The target is a helix-turn-helix transcriptional regulator from Gammaproteobacteria.

Target sequence: MFSERLKKLRTEQGLTLEALAVKVDSTKSYIWELEKNNDKKPSADLVNKLAKELGTTVEYMLGADHDDKDMVFFREYKSLSDPTKKQLQGMLKVLRQGAKDDDSDS

Starting antibody Fv, with each chain numbered sequentially: VH: QVQLRESGPGLVKPSQTLSLTCTVSGDSVTNDDYFWNWIRQRPGRGLEWIGYISHAGSTSYNPSLRSRIAISLETAKNQLSLRLSSVSAADTAIYYCARRKFIILGSSDAVAFDFWGQGTLVTVSS VL: DIQMTQSPSSLSASVGDRVTITCRASHNVEDEVNWYQQKPGKAPKLLIYAASYLQSGVPSRFSGSGSRTDFTLTISSLQPEDFAAYYCQQDELTPLTFGQGTRLEIK

Folding the sequences together gives this model.
């Protein structure tokens, strides 16, 4: 569970093992071991750093049934350029307008 | 050139401890790119992973054998070892040591057993 | 534990034939599958890693493909020296596990 979630979150963000290890003050080898061995128990400090860096919660990484999908979206939104953010805001406005029209017709 | 060689007694009595050594030449057991593994092949059976030890001494063991396994490094001799306690006839096998190496593939890393020892037969018999 | 199931358990083929061996994982293993060749009395030898990458020194007639749960090893033109047992192995999650093996006999 932890191993699969760690690997999934890291690779989705395009982070190498080395890059993630540097960001959380660990080693490439130890991050790899965590991704391959569910029964390895990282320190609470490391789990906190991993959750922060990967934009998730400690609870999710440790086996909670759901991910905070709004936090994942918010992290991705924050990383966008200002022109792209404005484009997304405009797209959301159009989608909200369409959803209201559909509900009115029903 | 990297070579791995297993050594140890070929015959072990039931309930005793099986002890094997793998001597590595052409590379260091402390090289941080590698994980050092034990794998066995029982007669008429496929390959079974026993466990590994990292360059830094961190271990991982097959849960089916975990209570009976100890893998260690002897860095001064460039060796790794396997101890398997309380053996029975079911532990009769060819035992291999193998190197598991990182292979960089962009943001993903692959690992594979790229070098194997020749294997040593251990028979558990009265 | 992730179980690896190979098919077929054995096969016979003639020199020059195209041979395909399959491996199915019980869980998603992404591309973390390796293939090994083991000749009688010898240690296994790495052929393919990460599902599709050819190990250095391995003849190009060997290839691998697949992802997630279904993987294949292909020999495009079988040679007499290809008589051996073949094993897939998942490296996604410990305990590391191997398929039960495929014995290839040359007619």

All structures and binding effects described here are computed predictions, not measurements.

Problem. Is heavy Y52A/F102W/D109M predicted to be bad news for binding?

Solution. Yes, very bad news. In the starting design, heavy Y52 hydrogen-bonds to target E33 and N37, heavy F102 rests against target K28 and W32, and heavy D109 meets target L17. Alanine removes a ring and its hydroxyl, while tryptophan and methionine need more room. The variant cannot be placed reliably, so its contacts are unknown. The starting design remains the current lead.

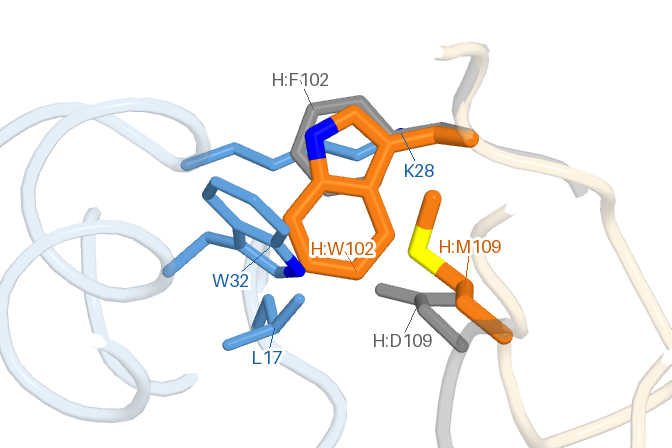
Heavy F102W/D109M laid onto the earlier pose near target L17, K28 and W32, with old side chains gray, new ones orange and target residues blue. These views use one predicted model apiece and draw its polar contacts as dashes; only those that persist from model to model count as bonds in the text.

Problem. How should heavy F35Y/G106N/D109N rank against the current lead in predicted binding?

Solution. Below it. Heavy F35 lies against target W32 and E33, where an added hydroxyl may be hard to accommodate. Heavy G106, which grazes target T16, gives up glycine's flexibility, and heavy D109 loses its charge. Without a dependable pose, these explanations stay tentative.

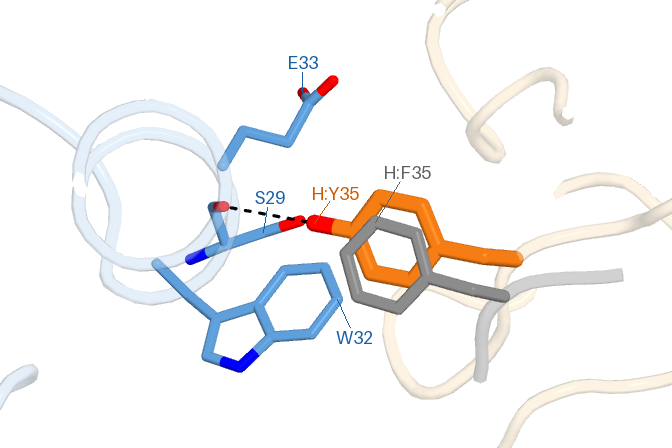
Heavy F35Y beside target S29, W32 and E33.

Problem. Tag the predicted binding of heavy S58G/S107A/V111P as better, worse or a tie.

Solution. Worse. Glycine lacks the hydroxyl of heavy S58, which hydrogen-bonds to target E33 and K40. Heavy S107, against target G14, also loses its hydroxyl. Proline at heavy 111, next to target W32, may distort CDR-H3. The variant's placement is too uncertain to tell which matters.

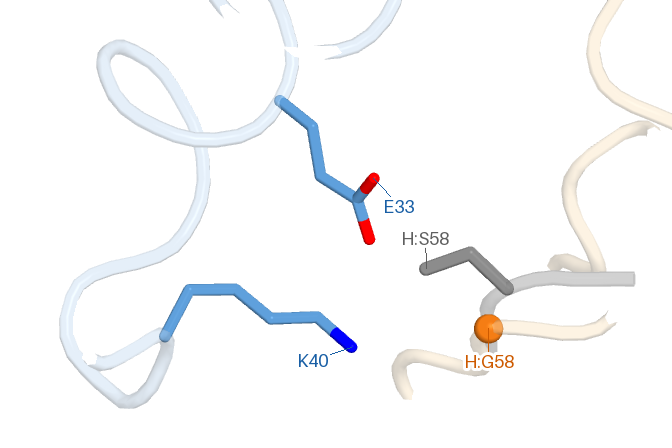
Heavy S58G beside target E33 and K40.

Problem. How would heavy V111Y with light L93Y/T94S change the modelled interaction?

Solution. It would weaken it greatly. Heavy V111 sits against target W32 and light L93 against target K36, so tyrosines may crowd both sites. Light T94 hydrogen-bonds to target K36 and N37, and serine keeps its hydroxyl but drops its methyl. No trustworthy pose emerges to test these ideas.

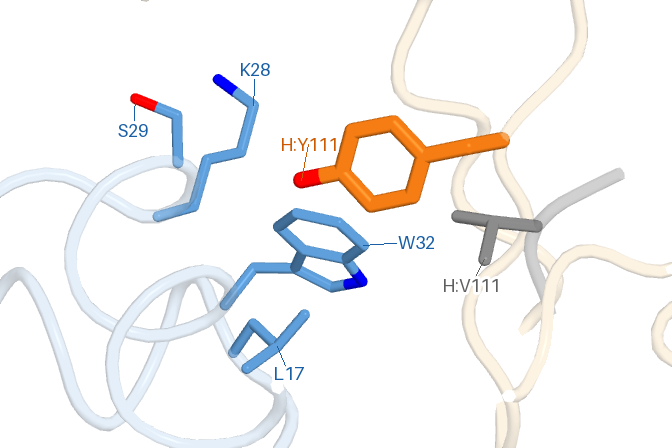
Heavy V111Y near target L17, K28, S29 and W32.

Problem. Would heavy S60G/S107D with light D91E hurt the predicted grip on the target?

Solution. No, it would improve it. The substituted sites do little to explain why: heavy G60 loses serine's hydrogen bond to target N37, heavy 107 trades contact with target G14 for a faint touch on T16, and light E91 keeps the backbone hydrogen bond to target K36.

Elsewhere, heavy H55 gains a hydrogen bond to target S29, heavy F102 reaches the same serine, and light E30 forms a salt bridge with target K7. The interface may have settled differently. This variant becomes the current lead.

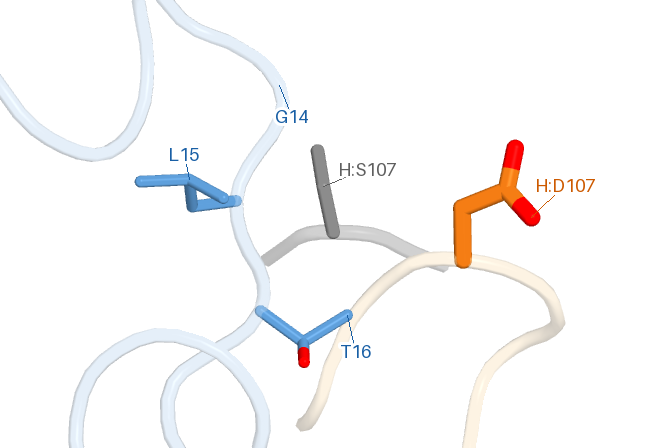
Heavy S107D beside target G14, L15 and T16.

Problem. Is heavy F35N/Y52H with light E32D bad news for predicted binding?

Solution. Yes, and by a wide margin. Heavy F35 covers target S29, W32 and E33, heavy Y52 hydrogen-bonds to E33, and light E32 forms salt bridges with target K7 and K36. Each replacement is smaller and may fall short of its partners, even though aspartate keeps the charge. The new pose is unresolved.

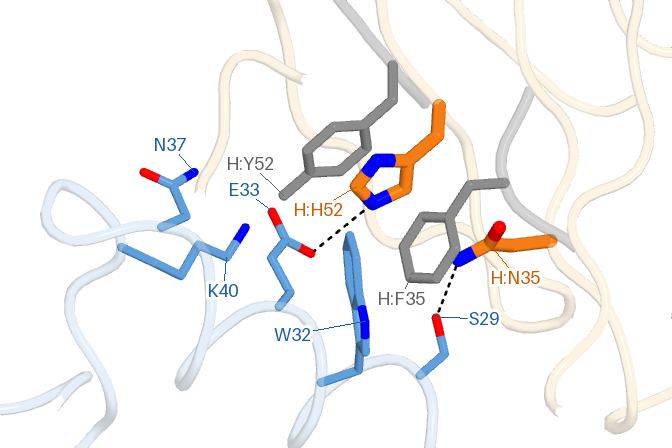
Heavy Y52H/F35N near target S29, W32, E33, N37 and K40.

Problem. Where does heavy V111I with light V29I/Y53N rank against the current lead in computed binding?

Solution. Far above it. The contacts offer little explanation. Heavy I111 only brushes target W32, which valine lay against, and light 29 and 53 have no lasting target contact before or after. Heavy D109 gains contact with target T16. Subtle reshaping of the loops is possible, but no substitution can take the credit alone. All three are carried into the current lead.

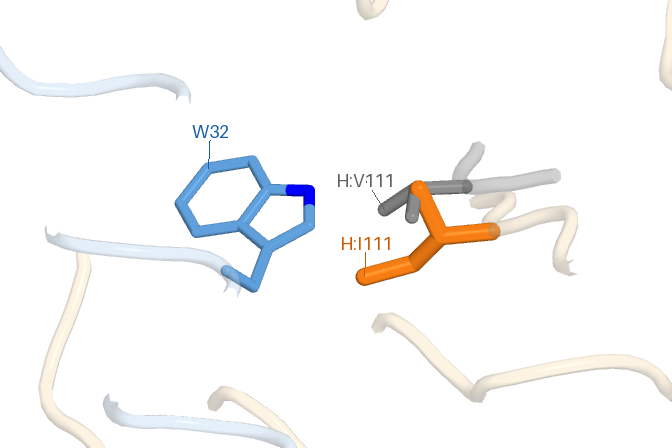
Heavy V111I beside target W32.

Problem. Tag heavy S58N with light A51S/E92Y as a predicted better, worse or tie.

Solution. Much worse. Heavy N58 keeps the hydrogen bond to target E33 but loses the one to K40. Light E92 forms salt bridges with target K7 and K36, which neutral tyrosine merely grazes. Light 51 has no regular contact either way. Heavy Y52 also loses target W32 and N37, and the salt bridge from heavy D33 to target K28 opens. Poorer pairing with the lysines plausibly contributes.

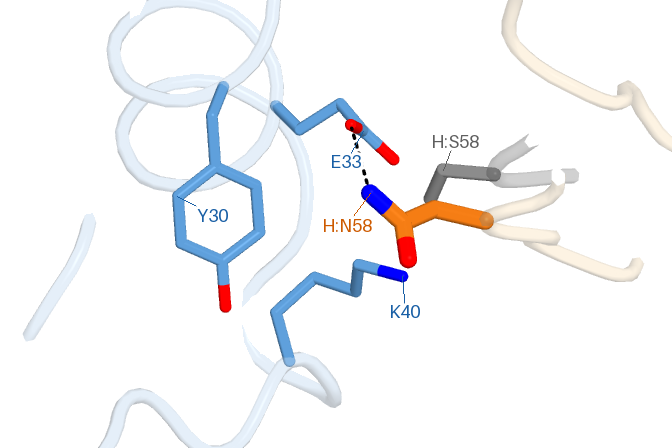
Heavy S58N near target Y30, E33 and K40.

Problem. How would heavy H55Y/G60S/D107S alter the predicted interaction?

Solution. It would weaken it. Heavy H55 hydrogen-bonds to target S29, whereas the longer tyrosine only skims T27 and S29. Restored heavy S60 regains its hydrogen bond to target N37, and heavy 107 stays marginal at target T16. Heavy D109 replaces heavy D33 as the partner of target K28, and heavy F102 leaves target L17. The regained bond apparently cannot offset the other changes.

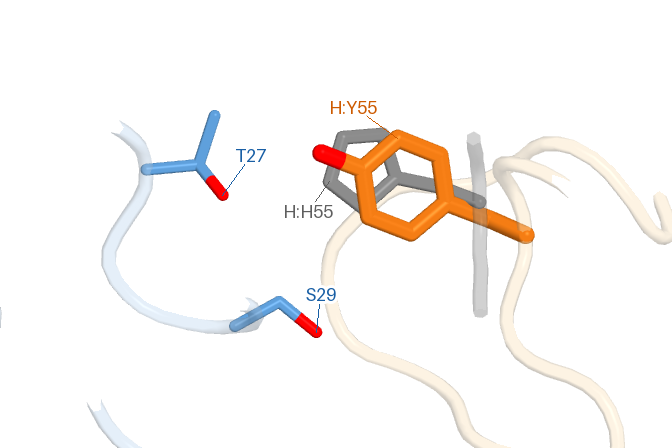
Heavy H55Y beside target T27 and S29.

Problem. Would heavy A56S with light E91N/E92Y loosen the modelled grip?

Solution. Yes, it would weaken binding. Light N91 makes a backbone hydrogen bond to target K36, which E91 only brushes in the current lead, and heavy 56 still lacks a stable contact. Light Y92 again forfeits the salt bridges to target K7 and K36. Removing two negative charges near these lysines probably outweighs the new bond.

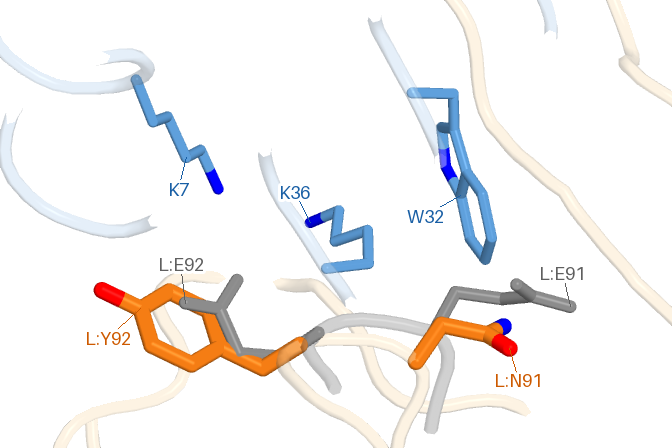
Light E92Y/E91N near target K7, W32 and K36.

Problem. Is heavy A56S/G60S with light E92Y expected to be bad news for binding?

Solution. Yes. Heavy S56 makes no lasting contact, and heavy S60 recovers the hydrogen bond to target N37. Light Y92 trades its salt bridges for glancing contact with target E4, K7, E35 and K36. Light E91 is intact this time, which strengthens the suspicion that light 92 needs its own charge.

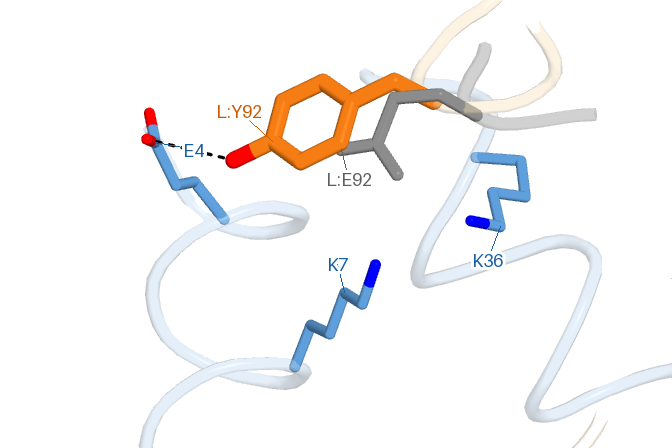
Light E92Y near target E4, K7 and K36.

Problem. How should heavy D32T/F35Y with light E92Y rank against the current lead in predicted binding?

Solution. Far below it. Heavy T32 loses aspartate's faint contact with target K28, and light Y92 again lacks the salt bridges to target K7 and K36. Heavy Y35 stays against target W32 and hydrogen-bonds to S29, but no longer covers E33. Meanwhile, heavy H55 loses its bond to target S29, and heavy Y52 leaves target W32. The added hydroxyl may displace its neighbors' interactions.

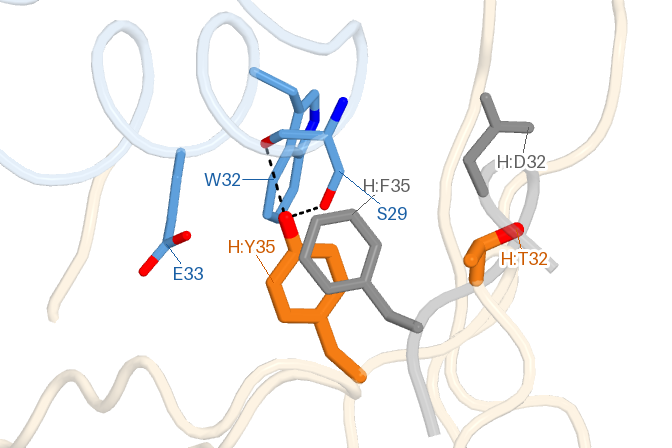
Heavy F35Y/D32T near target S29, W32 and E33.

Problem. Tag the computed binding of heavy G60S/R100L/D107S as better, worse or a tie.

Solution. A tie, so the current lead stays. Heavy L100 lies against target W32 as arginine does, suggesting that nonpolar contact can serve without the charge. Heavy S60 regains its bond to target N37, and heavy 107 still skims target T16. Elsewhere, partners swap: the backbone of heavy D32 replaces heavy H55 at target S29, and heavy D109 replaces heavy D33 at target K28. These exchanges may roughly cancel.

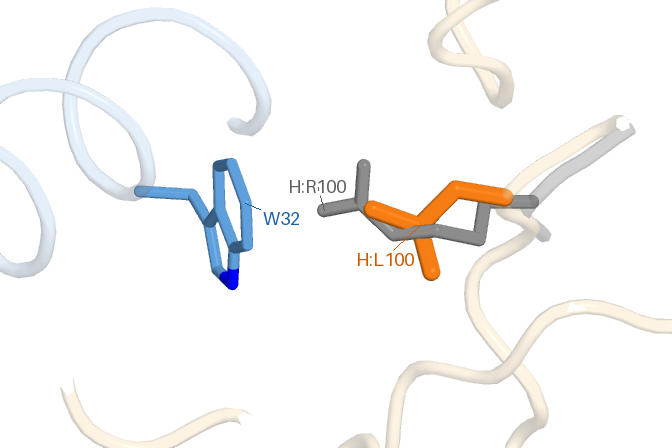
Heavy R100L beside target W32.

Problem. How would heavy F35T/F102Y/D109Y change the predicted interaction?

Solution. It would weaken it sharply. Threonine cannot match the ring of heavy F35 over target S29, W32 and E33. Heavy F102, nestled among target L17, K28, S29 and W32, gains a hydroxyl that may not fit. Tyrosine also removes the charge of heavy D109, which in the current lead forms a salt bridge with target R10 and hydrogen-bonds to the L17 backbone. No reliable pose shows what replaces these contacts.

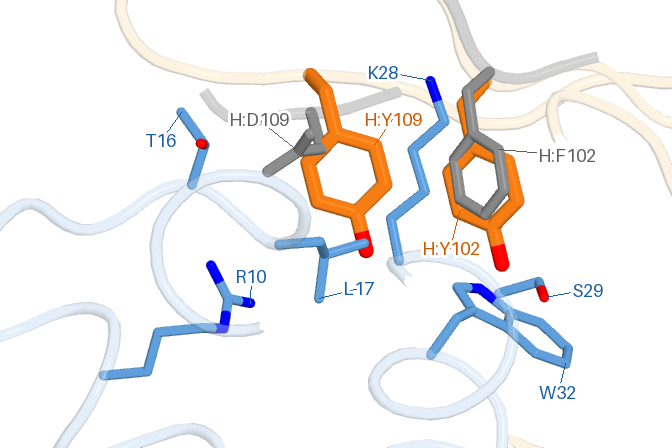
Heavy D109Y/F102Y laid onto the earlier pose near target R10, T16, L17, K28, S29 and W32.

Problem. Would heavy Y52W/H55Y/R100S hurt the predicted grip?

Solution. Yes, severely. Heavy W52 keeps contact with target W32 and a hydrogen bond to E33, but loses tyrosine's bond to N37. Heavy Y55 again misses the hydrogen bond to target S29. Heavy S100 seems too short to reach target W32 as arginine and leucine do. Each site gives something up, so the cost may be shared.

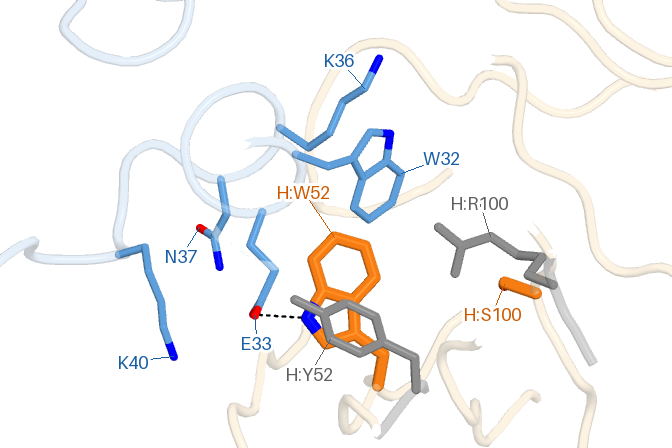
Heavy Y52W/R100S near target W32, E33, K36, N37 and K40.

Problem. Is heavy Y52F/S58N/R100K bad news for modelled binding?

Solution. Yes, very much so, although the substitutions look conservative. Phenylalanine lacks the hydroxyl with which heavy Y52 bonds to target E33 and N37. Asparagine alters the reach of heavy S58 toward target E33 and K40. Lysine keeps the charge of heavy R100 but may fit target W32 differently. The pose is too uncertain to confirm any of this.

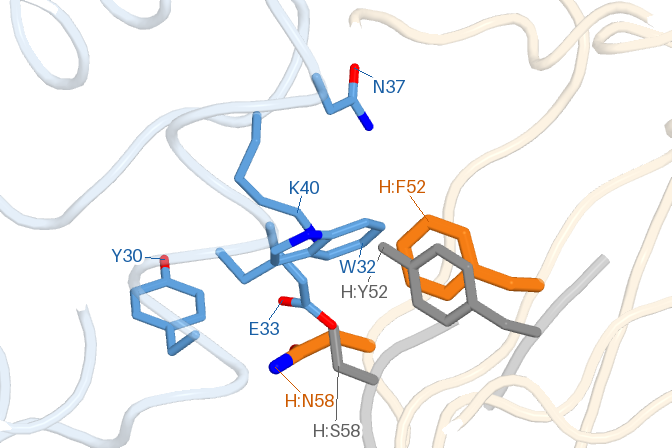
Heavy Y52F/S58N near target Y30, W32, E33, N37 and K40.

Problem. Where does heavy D33Y/H55L/R100W rank against the current lead in predicted binding?

Solution. Far below it. Heavy Y33 loses the salt bridge to target K28, and heavy L55 loses the hydrogen bond to target S29. Heavy W100 still meets target W32, but heavy Y52 slips off that ring and heavy F102 leaves target L17. Tryptophan's bulk may disturb its neighbors, and this time no other acid takes over at target K28.

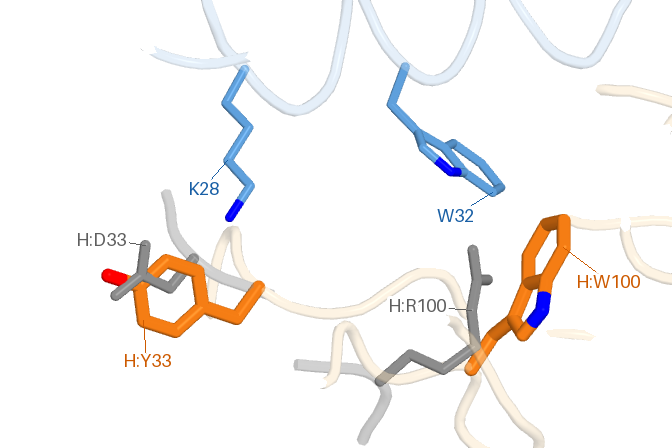
Heavy R100W/D33Y near target K28 and W32.

The best design overall carries heavy S60G/S107D/V111I and light V29I/Y53N/D91E. It is predicted to bind far better than the starting design, with moderate confidence in its interface.

Final sequence: VH: QVQLRESGPGLVKPSQTLSLTCTVSGDSVTNDDYFWNWIRQRPGRGLEWIGYISHAGSTGYNPSLRSRIAISLETAKNQLSLRLSSVSAADTAIYYCARRKFIILGDSDAIAFDFWGQGTLVTVSS VL: DIQMTQSPSSLSASVGDRVTITCRASHNIEDEVNWYQQKPGKAPKLLIYAASNLQSGVPSRFSGSGSRTDFTLTISSLQPEDFAAYYCQQEELTPLTFGQGTRLEIK

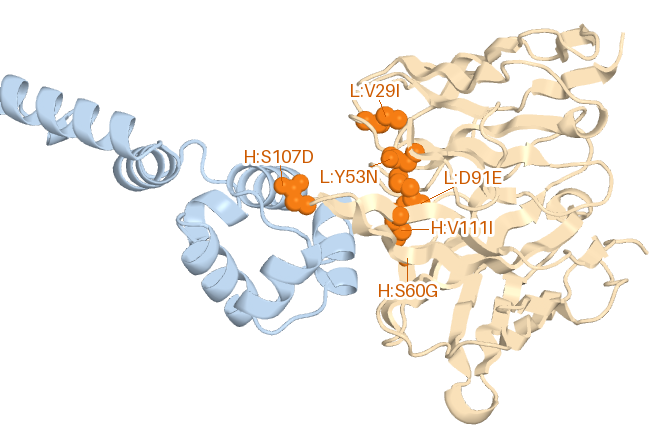
The whole final complex, with the target pale blue, the binder pale orange and side chains that differ from the start as orange spheres.

Because substitutions always come in groups, preferences at single positions are inferences. The predictions favor a snug wrap around target W32, with phenylalanines at heavy 35 and 102, tyrosine at heavy 52, and arginine or perhaps leucine at heavy 100. Nearby, heavy 111 accepts valine or isoleucine.

Around that center, they favor hydrogen bonds from heavy Y52 to target E33 and N37, heavy S58 to target E33 and K40, and heavy H55 to target S29. Light L93 and T94 hold target K36, the backbone of heavy T59 meets target K40, and heavy R66 pairs with target D39. Acids suit the target's basic residues: light E30, E32 and E92 at K7, the latter two also at K36, heavy D33 at K28, and heavy D109 at R10.

The predictions argue against neutralizing light E92 or heavy D109, replacing the aromatic residues or heavy S58 even with close relatives, and putting bulky rings at heavy 100 or 111. They favor keeping this core and varying its margins, where both improving variants make their substitutions.